The target is the SH2 domain of tyrosine-protein kinase isoform SRK1 from Spongilla lacustris: WFLGKIKRVEAEKMLNQSFNQVGSFLIRDSETTPGDFSLSVKDQDRVRHYRVRRLEDGSLFVTRRSTFQILHELVDHYKIETDGLCCKLLYPC

The starting antibody Fv, with each chain numbered sequentially: VH: QVQLVESGPGRVKPSQTLSLTCTVSGDSISSGDYYLNWIRQPAGKELEWIGRIGTSGSTKYNPSLKSRVTISVDRSKNEFSLTLNSVTAADTAVYFCGREDFETGEKYWGQGTLVTVSS VL: AIQMTQSPSTLSASVGDRVTITCRASQDVHIFVAWYQQKPGKAPKLLIYDADKLQSGVPTRFSGSGSGTEFTLTISSLQPDDFASYYCQQIHGDSTFGRGTKVEIK

Predicted starting complex, target first:
């Protein structure tokens, strides 16, 4: 699911392919902030993009409710709980 | 401008169900970037968070109220609702609804509505 | 649930005073604390989010600091409009408010 330095438009094209379903997702490098990421998720009507931000202690978060040490922990959490996201992370792109 | 307005009965009898609706105007609640919250405040007392509902319909409730609380959303009407069962006089308060943008941290609150629990 | 212990409960001050209000969280909430001002009969107004970030339209005399378990709201020079109640709120997990601080005219 980690695709590195792909742009938002490329992520949308990939996730909008006909074989991708709601809950298809990828993580990419942030275009603007080194060390940050973007989470791109196929929703019913569009691809949604969430910033994965980093605290000073190196912890990662999408929502303020939960923090994670590494991207794998973040992905594992949102496979089980939506917690404000549009859907669960079901299908790695 | 985003505006939130609470509506519902101003008086509810003990043991009955309190039902409130929050109507949102100036923006859609369907975007998926928001938590929709309820809070309350008894006269002269502290603010108490009741709970929230997120984009997928996921809810989180104050543990002290969880057994009696339901929050739901009606996207077609751009509204969300609070139901509180088995009310007592302790539930008399001003109830506020709110919208929280979880990316920016921006929050908007309604003006509040007084609900009195009495015979 | 994460408890927020706010102090003082009441504070008497004069216009021009520096006012400091504190909140202590019962466990680590990182920076995820907001501060609100509330006047009687009104909804709470957001002042500070993420511990130290000023909400748009809020005067710069308001500032916040802290991380982990200790948080502070400061009013550098109290104005007549600042006599109100102030609340901290943590939003890491379940949301909880402090009990409030009433800032009164001396």
């Amino acid at each position: 699911w980690f695709l590195g330095k792909i742009k938002r438009v490329e992520a949308e094209k990939m996730l909008n392919q006909s074989f991708n379903q709601v809950g298809s997702f990828l993580i990419r490098d942030s275009e603007t902030t080194p060390g940050d990421f973007s989470l791109s998720v196929k929703d019913q009507d569009r691809v949604r993009h969430y910033r994965v931000r980093r605290l000073e202690d190196g912890s990662l978060f999408v929502t303020r409710r939960s923090t994670f040490q590494i991207l794998h922990e973040l992905v594992d959490h949102y496979k089980i709980e939506t917690d404000g996201l549009c859907c669960k992370l079901l299908y790695p792109c | 401008q985003v505006q939130l307005v609470e509506s519902g009965p101003g008086r509810v009898k003990p043991s009955q169900t309190l039902s409130l609706t929050c109507t949102v105007s100036g923006d859609s609640i369907s975007s998926g970037d928001y938590y929709l919250n309820w809070i309350r405040q008894p006269a002269g007392k502290e603010l108490e968070w009741i709970g929230r509902i997120g984009t997928s319909g996921s809810t989180k409730y104050n543990p002290s109220l969880k057994s009696r609380v339901t929050i739901s959303v009606d996207r077609s009407k751009n509204e969300f609702s609070l139901t509180l069962n088995s009310v007592t006089a302790a539930d008399t308060a001003v109830y506020f609804c709110g919208r929280e943008d979880f990316e920016t941290g921006e929050k908007y609150w309604g003006q509040g509505t007084l609900v009195t629990v009495s015979s | 649930a994460i408890q927020m212990t706010q102090s003082p409960s009441t504070l008497s001050a004069s216009v021009g005073d520096r006012v400091t209000i504190t909140c202590r969280a019962s466990q680590d909430v990182h920076i995820f604390v907001a501060w609100y001002q509330q006047k009687p009969g009104k909804a709470p107004k957001l002042l500070i989010y993420d511990a130290d970030k000023l909400q748009s339209g809020v005067p710069t005399r308001f500032s916040g600091s802290g991380s982990g378990t200790e948080f502070t709201l400061t009013i550098s020079s109290l104005q007549p409009d600042d006599f109100a109640s102030y609340y901290c709120q943590q939003i890491h997990g379940d949301s909880t408010f402090g009990r409030g601080t009433k800032v009164e005219i001396k």

All structures and binding outcomes here are predictions from modelled complexes, not measurements.

Imagine a version of the starting design with VH S58Y, K60D, F102Q and G105D. How would its affinity compare? It is predicted to be far lower, so the starting design remains the parent. VH Y58 and D60 engage target R65, and VH D105 pairs with target R64. However, VH F102's packing on target Y50, T63 and G84 disappears, as do the bonds from VH Y35 and R52 to target D83. These losses may outweigh the gains, though no single mutation can be blamed.

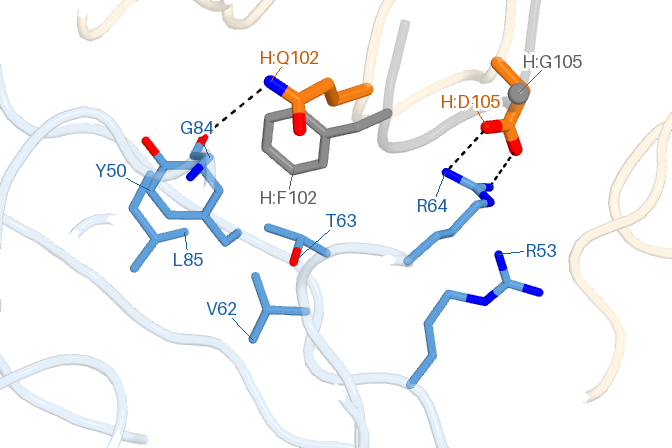
VH F102Q and G105D near target Y50, T63, R64 and G84, with old side chains gray, new ones orange and target residues blue. These views use one predicted model apiece and draw its polar contacts as dashes; the text counts only contacts that most of the models share.

Does the antibody bind better with VH S31A? No, predicted binding is about the same, and the parent stays. A backbone hydrogen bond to target R48 gives way to a glancing contact with target R46, suggesting that this bond matters little.

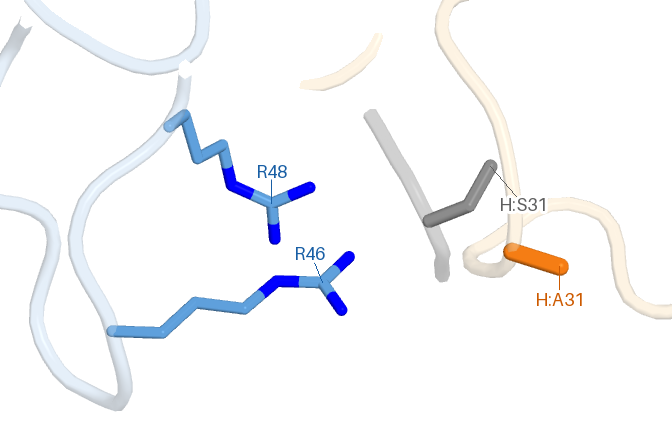
VH S31A beside target R46 and R48.

How does VH G105K affect the favourability of binding? It falls sharply in the prediction, and the mutation is dropped. The glycine only grazes target R64, whereas lysine brings a positive charge near target R53, and VH E103 loses its backbone hydrogen bond to that arginine. Repulsion is a plausible cause, as is losing glycine's flexibility.

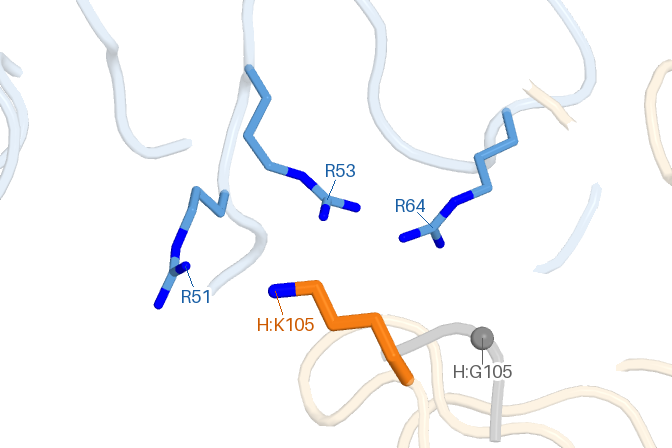
VH G105K with target R51, R53 and R64.

Which direction does binding move with VH S31H and G32N plus VL H30L and I91D? Steeply downward, by prediction, so the parent stands. In the parent, VL H30 lies against target L55 and hydrogen-bonds to target T67, while VL I91 rests on target R64. The variant cannot be placed reliably on the target, so its contacts offer no explanation.

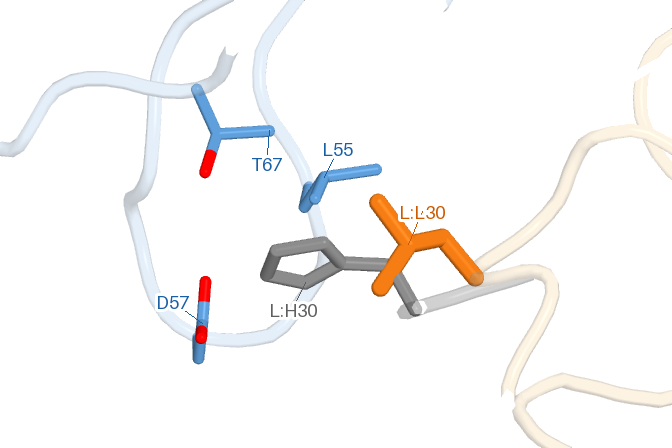
VL H30L with target L55, D57 and T67.

Suppose the only difference from the parent is VL H92D. How would affinity compare? It is expected to be far lower, and histidine stays. VL H92 hydrogen-bonds to the backbone of target R64 and R65 and leans on target S66. No dependable binding mode emerges with aspartate, but we can infer that negative charge near arginines may not make up for a specific fit to the backbone.

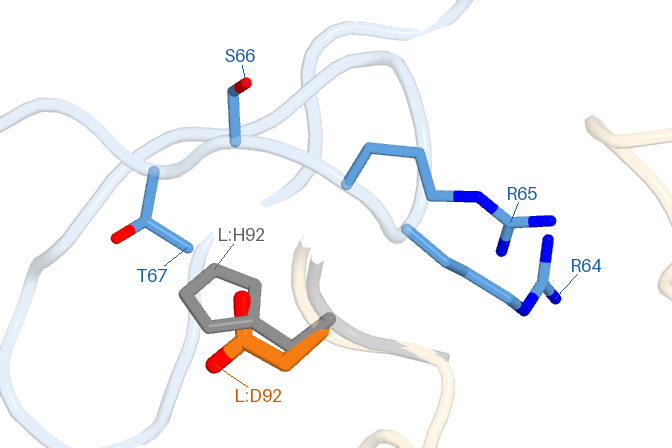
VL H92D with target R64, R65, S66 and T67.

Is binding better with VH G32Q, S56N and K60E together with VL F32Y? No, it is predicted to be far worse, and none is kept. VL F32 nestles against target L55, F61, R64 and T67, but the tyrosine meets target R53 and the backbone of R54. VH position 56 trades target T82 for the G84 backbone, while VH Q32 makes only faint contacts and VH E60 no lasting ones. The whole antibody sits differently, and this step cannot tell us which mutation moves it.

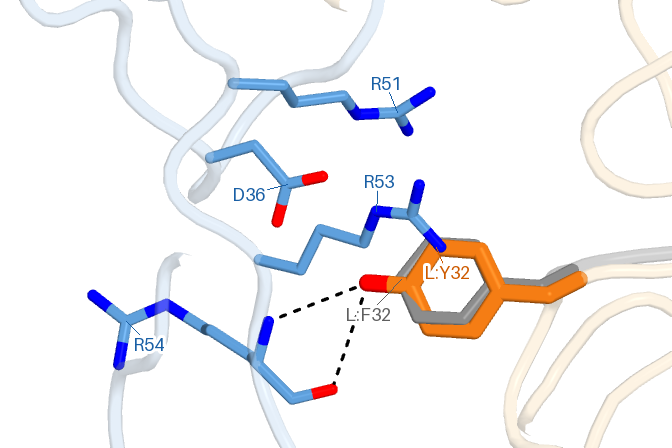
VL F32Y near target D36, R51, R53 and R54, with the parent laid onto the variant's pose.

What does VH Y35R do to the thermodynamics of binding? Computed binding becomes much less favourable, so tyrosine stays. It fits against target R65, D83 and G84 and hydrogen-bonds to the D83 backbone. Arginine keeps only the contact with target R65, now between like charges, and the salt bridge from VH R52 to target D83 breaks. Repulsion and lost fit probably both contribute.

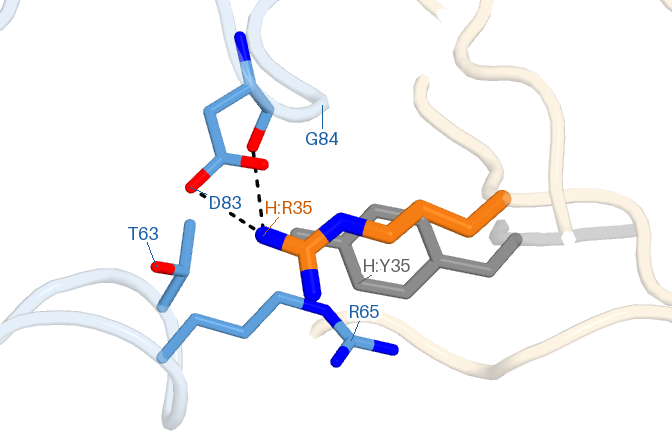
VH Y35R among target T63, R65, D83 and G84.

Which way does binding move with VH G32N alone? The prediction stays flat, and the parent is unchanged. Glycine skims target R48, Y50 and G84, and asparagine holds no steady contact. Elsewhere VH F102 gains target L85 and VH E103 pairs with target R51, without evident benefit.

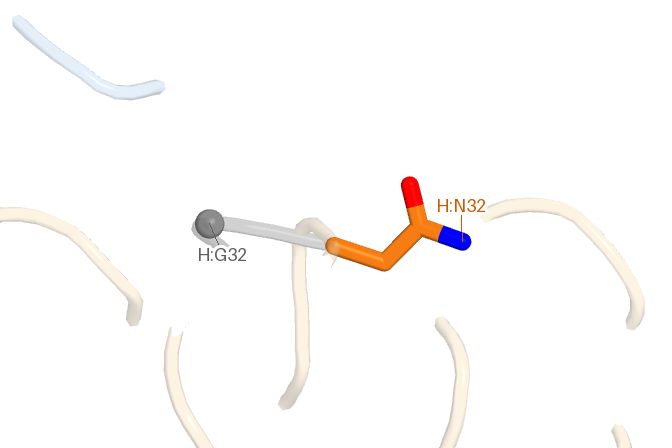
VH G32N, with the parent laid onto the variant's pose and no target residue near enough to draw.

Picture the parent with VH S31W and S56W plus VL H30M and H92E. Where would its affinity stand? Far lower, the prediction says, and the set is discarded. All four original residues hydrogen-bond to the target, at R48, T82, T67 and the R64–R65 backbone respectively. With no trustworthy pose for the variant, the cause remains open.

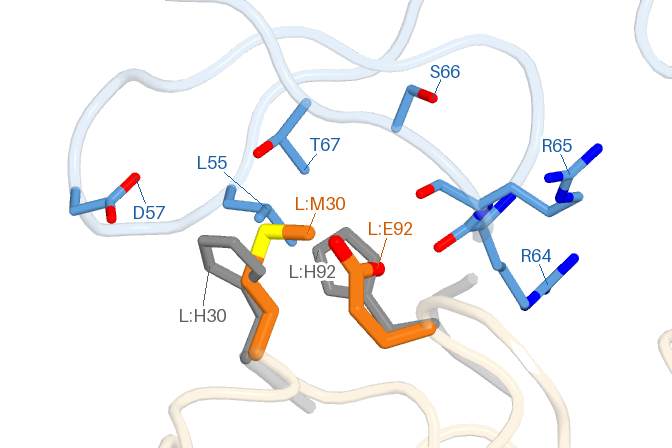
VL H30M and H92E near target L55, R64, R65, S66 and T67, with the variant laid onto the parent's pose.

Does VH S58K improve binding? No, modelled binding is about the same, so serine remains. It brushes target T82, D83 and G84, and lysine just as lightly touches target E81 and T82. Despite the acidic neighbours, no salt bridge forms, which may explain the indifference.

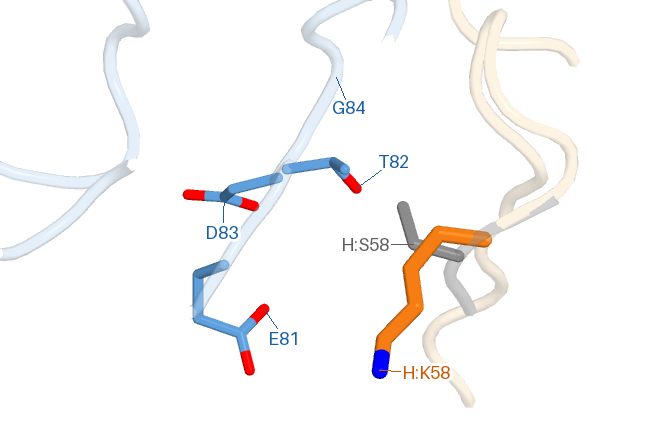
VH S58K near target E81, T82, D83 and G84.

How is the favourability of binding affected by VL S95D? It goes up in the prediction, and this variant becomes the parent. Serine has no stable partner, whereas aspartate forms a salt bridge with target R65. VL H92 loses its hydrogen bond to that residue's backbone, but VH F102 adds packing on target V62 and L85, and VH E103 pairs with target R51. The new charge pair at an idle position is the likeliest source of the gain.

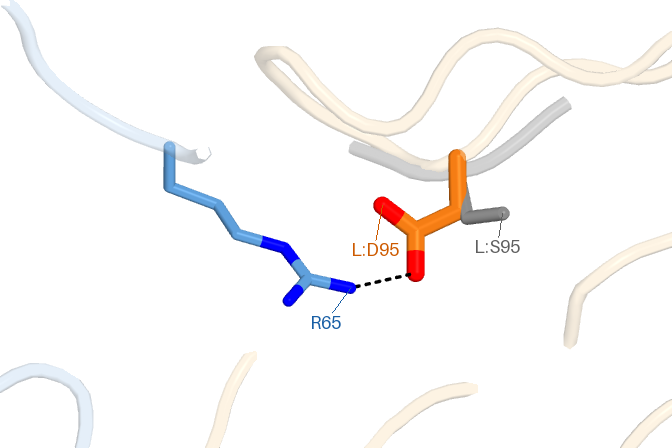
VL S95D beside target R65.

In which direction does VH G54A take this new parent? Predicted binding stays level, and the mutation is not kept. Alanine presses on target G84, which glycine hardly reaches. Meanwhile VH D33 loses its salt bridge to target R48, VH Y35 loses its packing on target D83, and VH S56 switches its hydrogen bond from target T82 to the G84 backbone. Gains and losses seem to cancel.

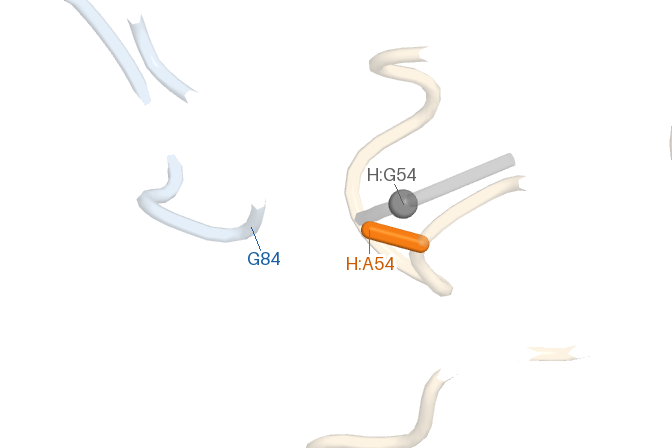
VH G54A beside target G84.

Consider a version that differs only by VH F102L. How would its affinity compare? It is predicted to be higher, making this the parent. Phenylalanine touches target Y50, V62, T63, G84 and L85. Leucine retains just T63 and G84, along with the backbone hydrogen bond to target R64. A smaller hydrophobic side chain may sit more comfortably, but the contacts alone do not explain the improvement.

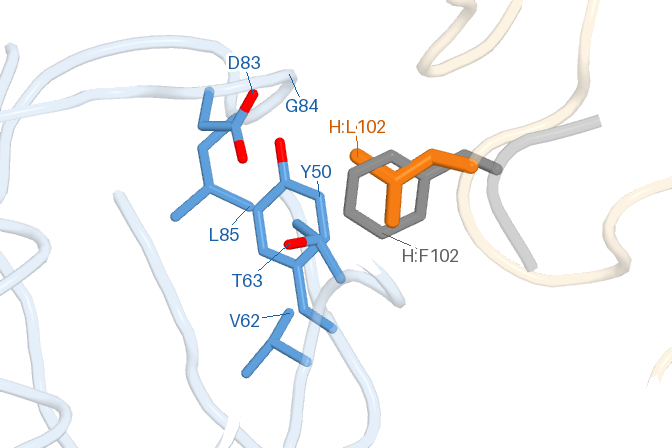
VH F102L among target Y50, V62, T63, G84 and L85.

With VH L102 in place, does the antibody bind better with VH G54A? No, it is now predicted to bind worse, so glycine stays. Alanine again meets target G84, and VH Y35 again loses its packing on target D83. VH S56 and S58 gain hydrogen bonds to the target backbone, but VH D33 loses its bond to target Y50 and VH T55 comes off target C86. The cost of an added methyl group apparently depends on its surroundings.

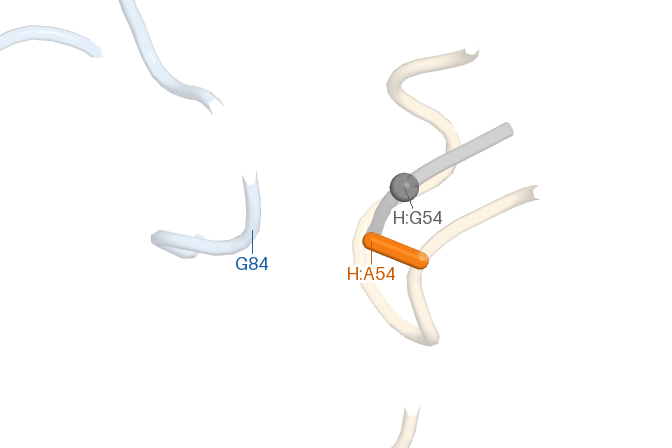
VH G54A and target G84.

How does the favourability of binding respond to VH E103D with VL H30K, Q55F and I91V? It is computed to rise, and all four are carried forward. VH D103 keeps the backbone hydrogen bonds to target R53 and R64 and forms salt bridges with target R51 and R53, where the parent's glutamate simply lies against R51. VL K30 exchanges a hydrogen bond to target T67 for a salt bridge with target D57. VL V91 preserves isoleucine's contacts, and VL position 55 has no steady contact before or after. The new charge pairs plausibly help, but this step isolates none of them.

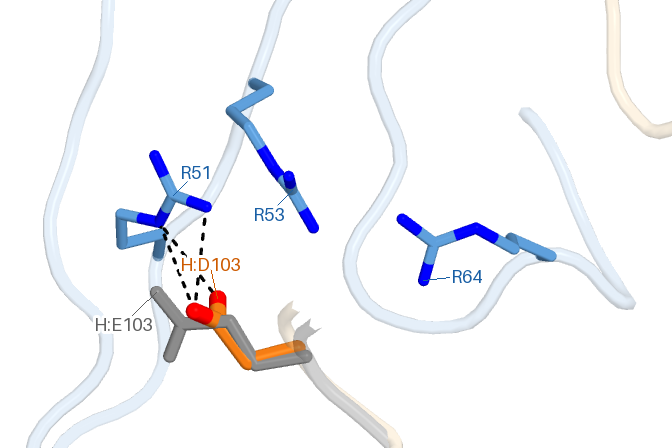
VH E103D with target R51, R53 and R64.

The best design combines VH F102L and E103D with VL H30K, Q55F, I91V and S95D, and is predicted to bind far better than the start: VH: QVQLVESGPGRVKPSQTLSLTCTVSGDSISSGDYYLNWIRQPAGKELEWIGRIGTSGSTKYNPSLKSRVTISVDRSKNEFSLTLNSVTAADTAVYFCGREDLDTGEKYWGQGTLVTVSS VL: AIQMTQSPSTLSASVGDRVTITCRASQDVKIFVAWYQQKPGKAPKLLIYDADKLFSGVPTRFSGSGSGTEFTLTISSLQPDDFASYYCQQVHGDDTFGRGTKVEIK

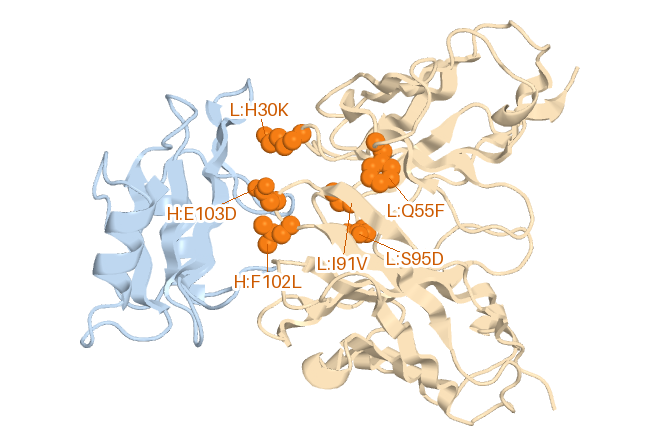
The final complex, with the target pale blue, the antibody pale orange and side chains that differ from the start as orange spheres.

So what does this target want from a binder? The predictions favour acidic side chains placed to meet its arginines. The clearest case is VL D95 at target R65, joined in the final model by VH E100 at R65, VL D50 at R64, VH D103 at R51 and R53, and VH D33 at R48. Basic residues fit where they have an acidic partner, as VH R52 does in target D83 and VL K30 in target D57.

Around these charges, the favoured design keeps tyrosine at VH 35 and histidine at VL 92, both bonding to the target backbone. It has leucine at VH 102 against target T63 and G84, phenylalanine at VL 32 against target L55, F61 and R64, and an aliphatic residue at VL 91 on target R64. Glycine remains the safer choice at VH 54 and 105, while the single mutations at VH 31, 32 and 58 change little. The predictions argue against positive charges at VH 35 and 105, against an acid at VL 92, and against adding salt bridges at the expense of the contacts around target D83 and G84.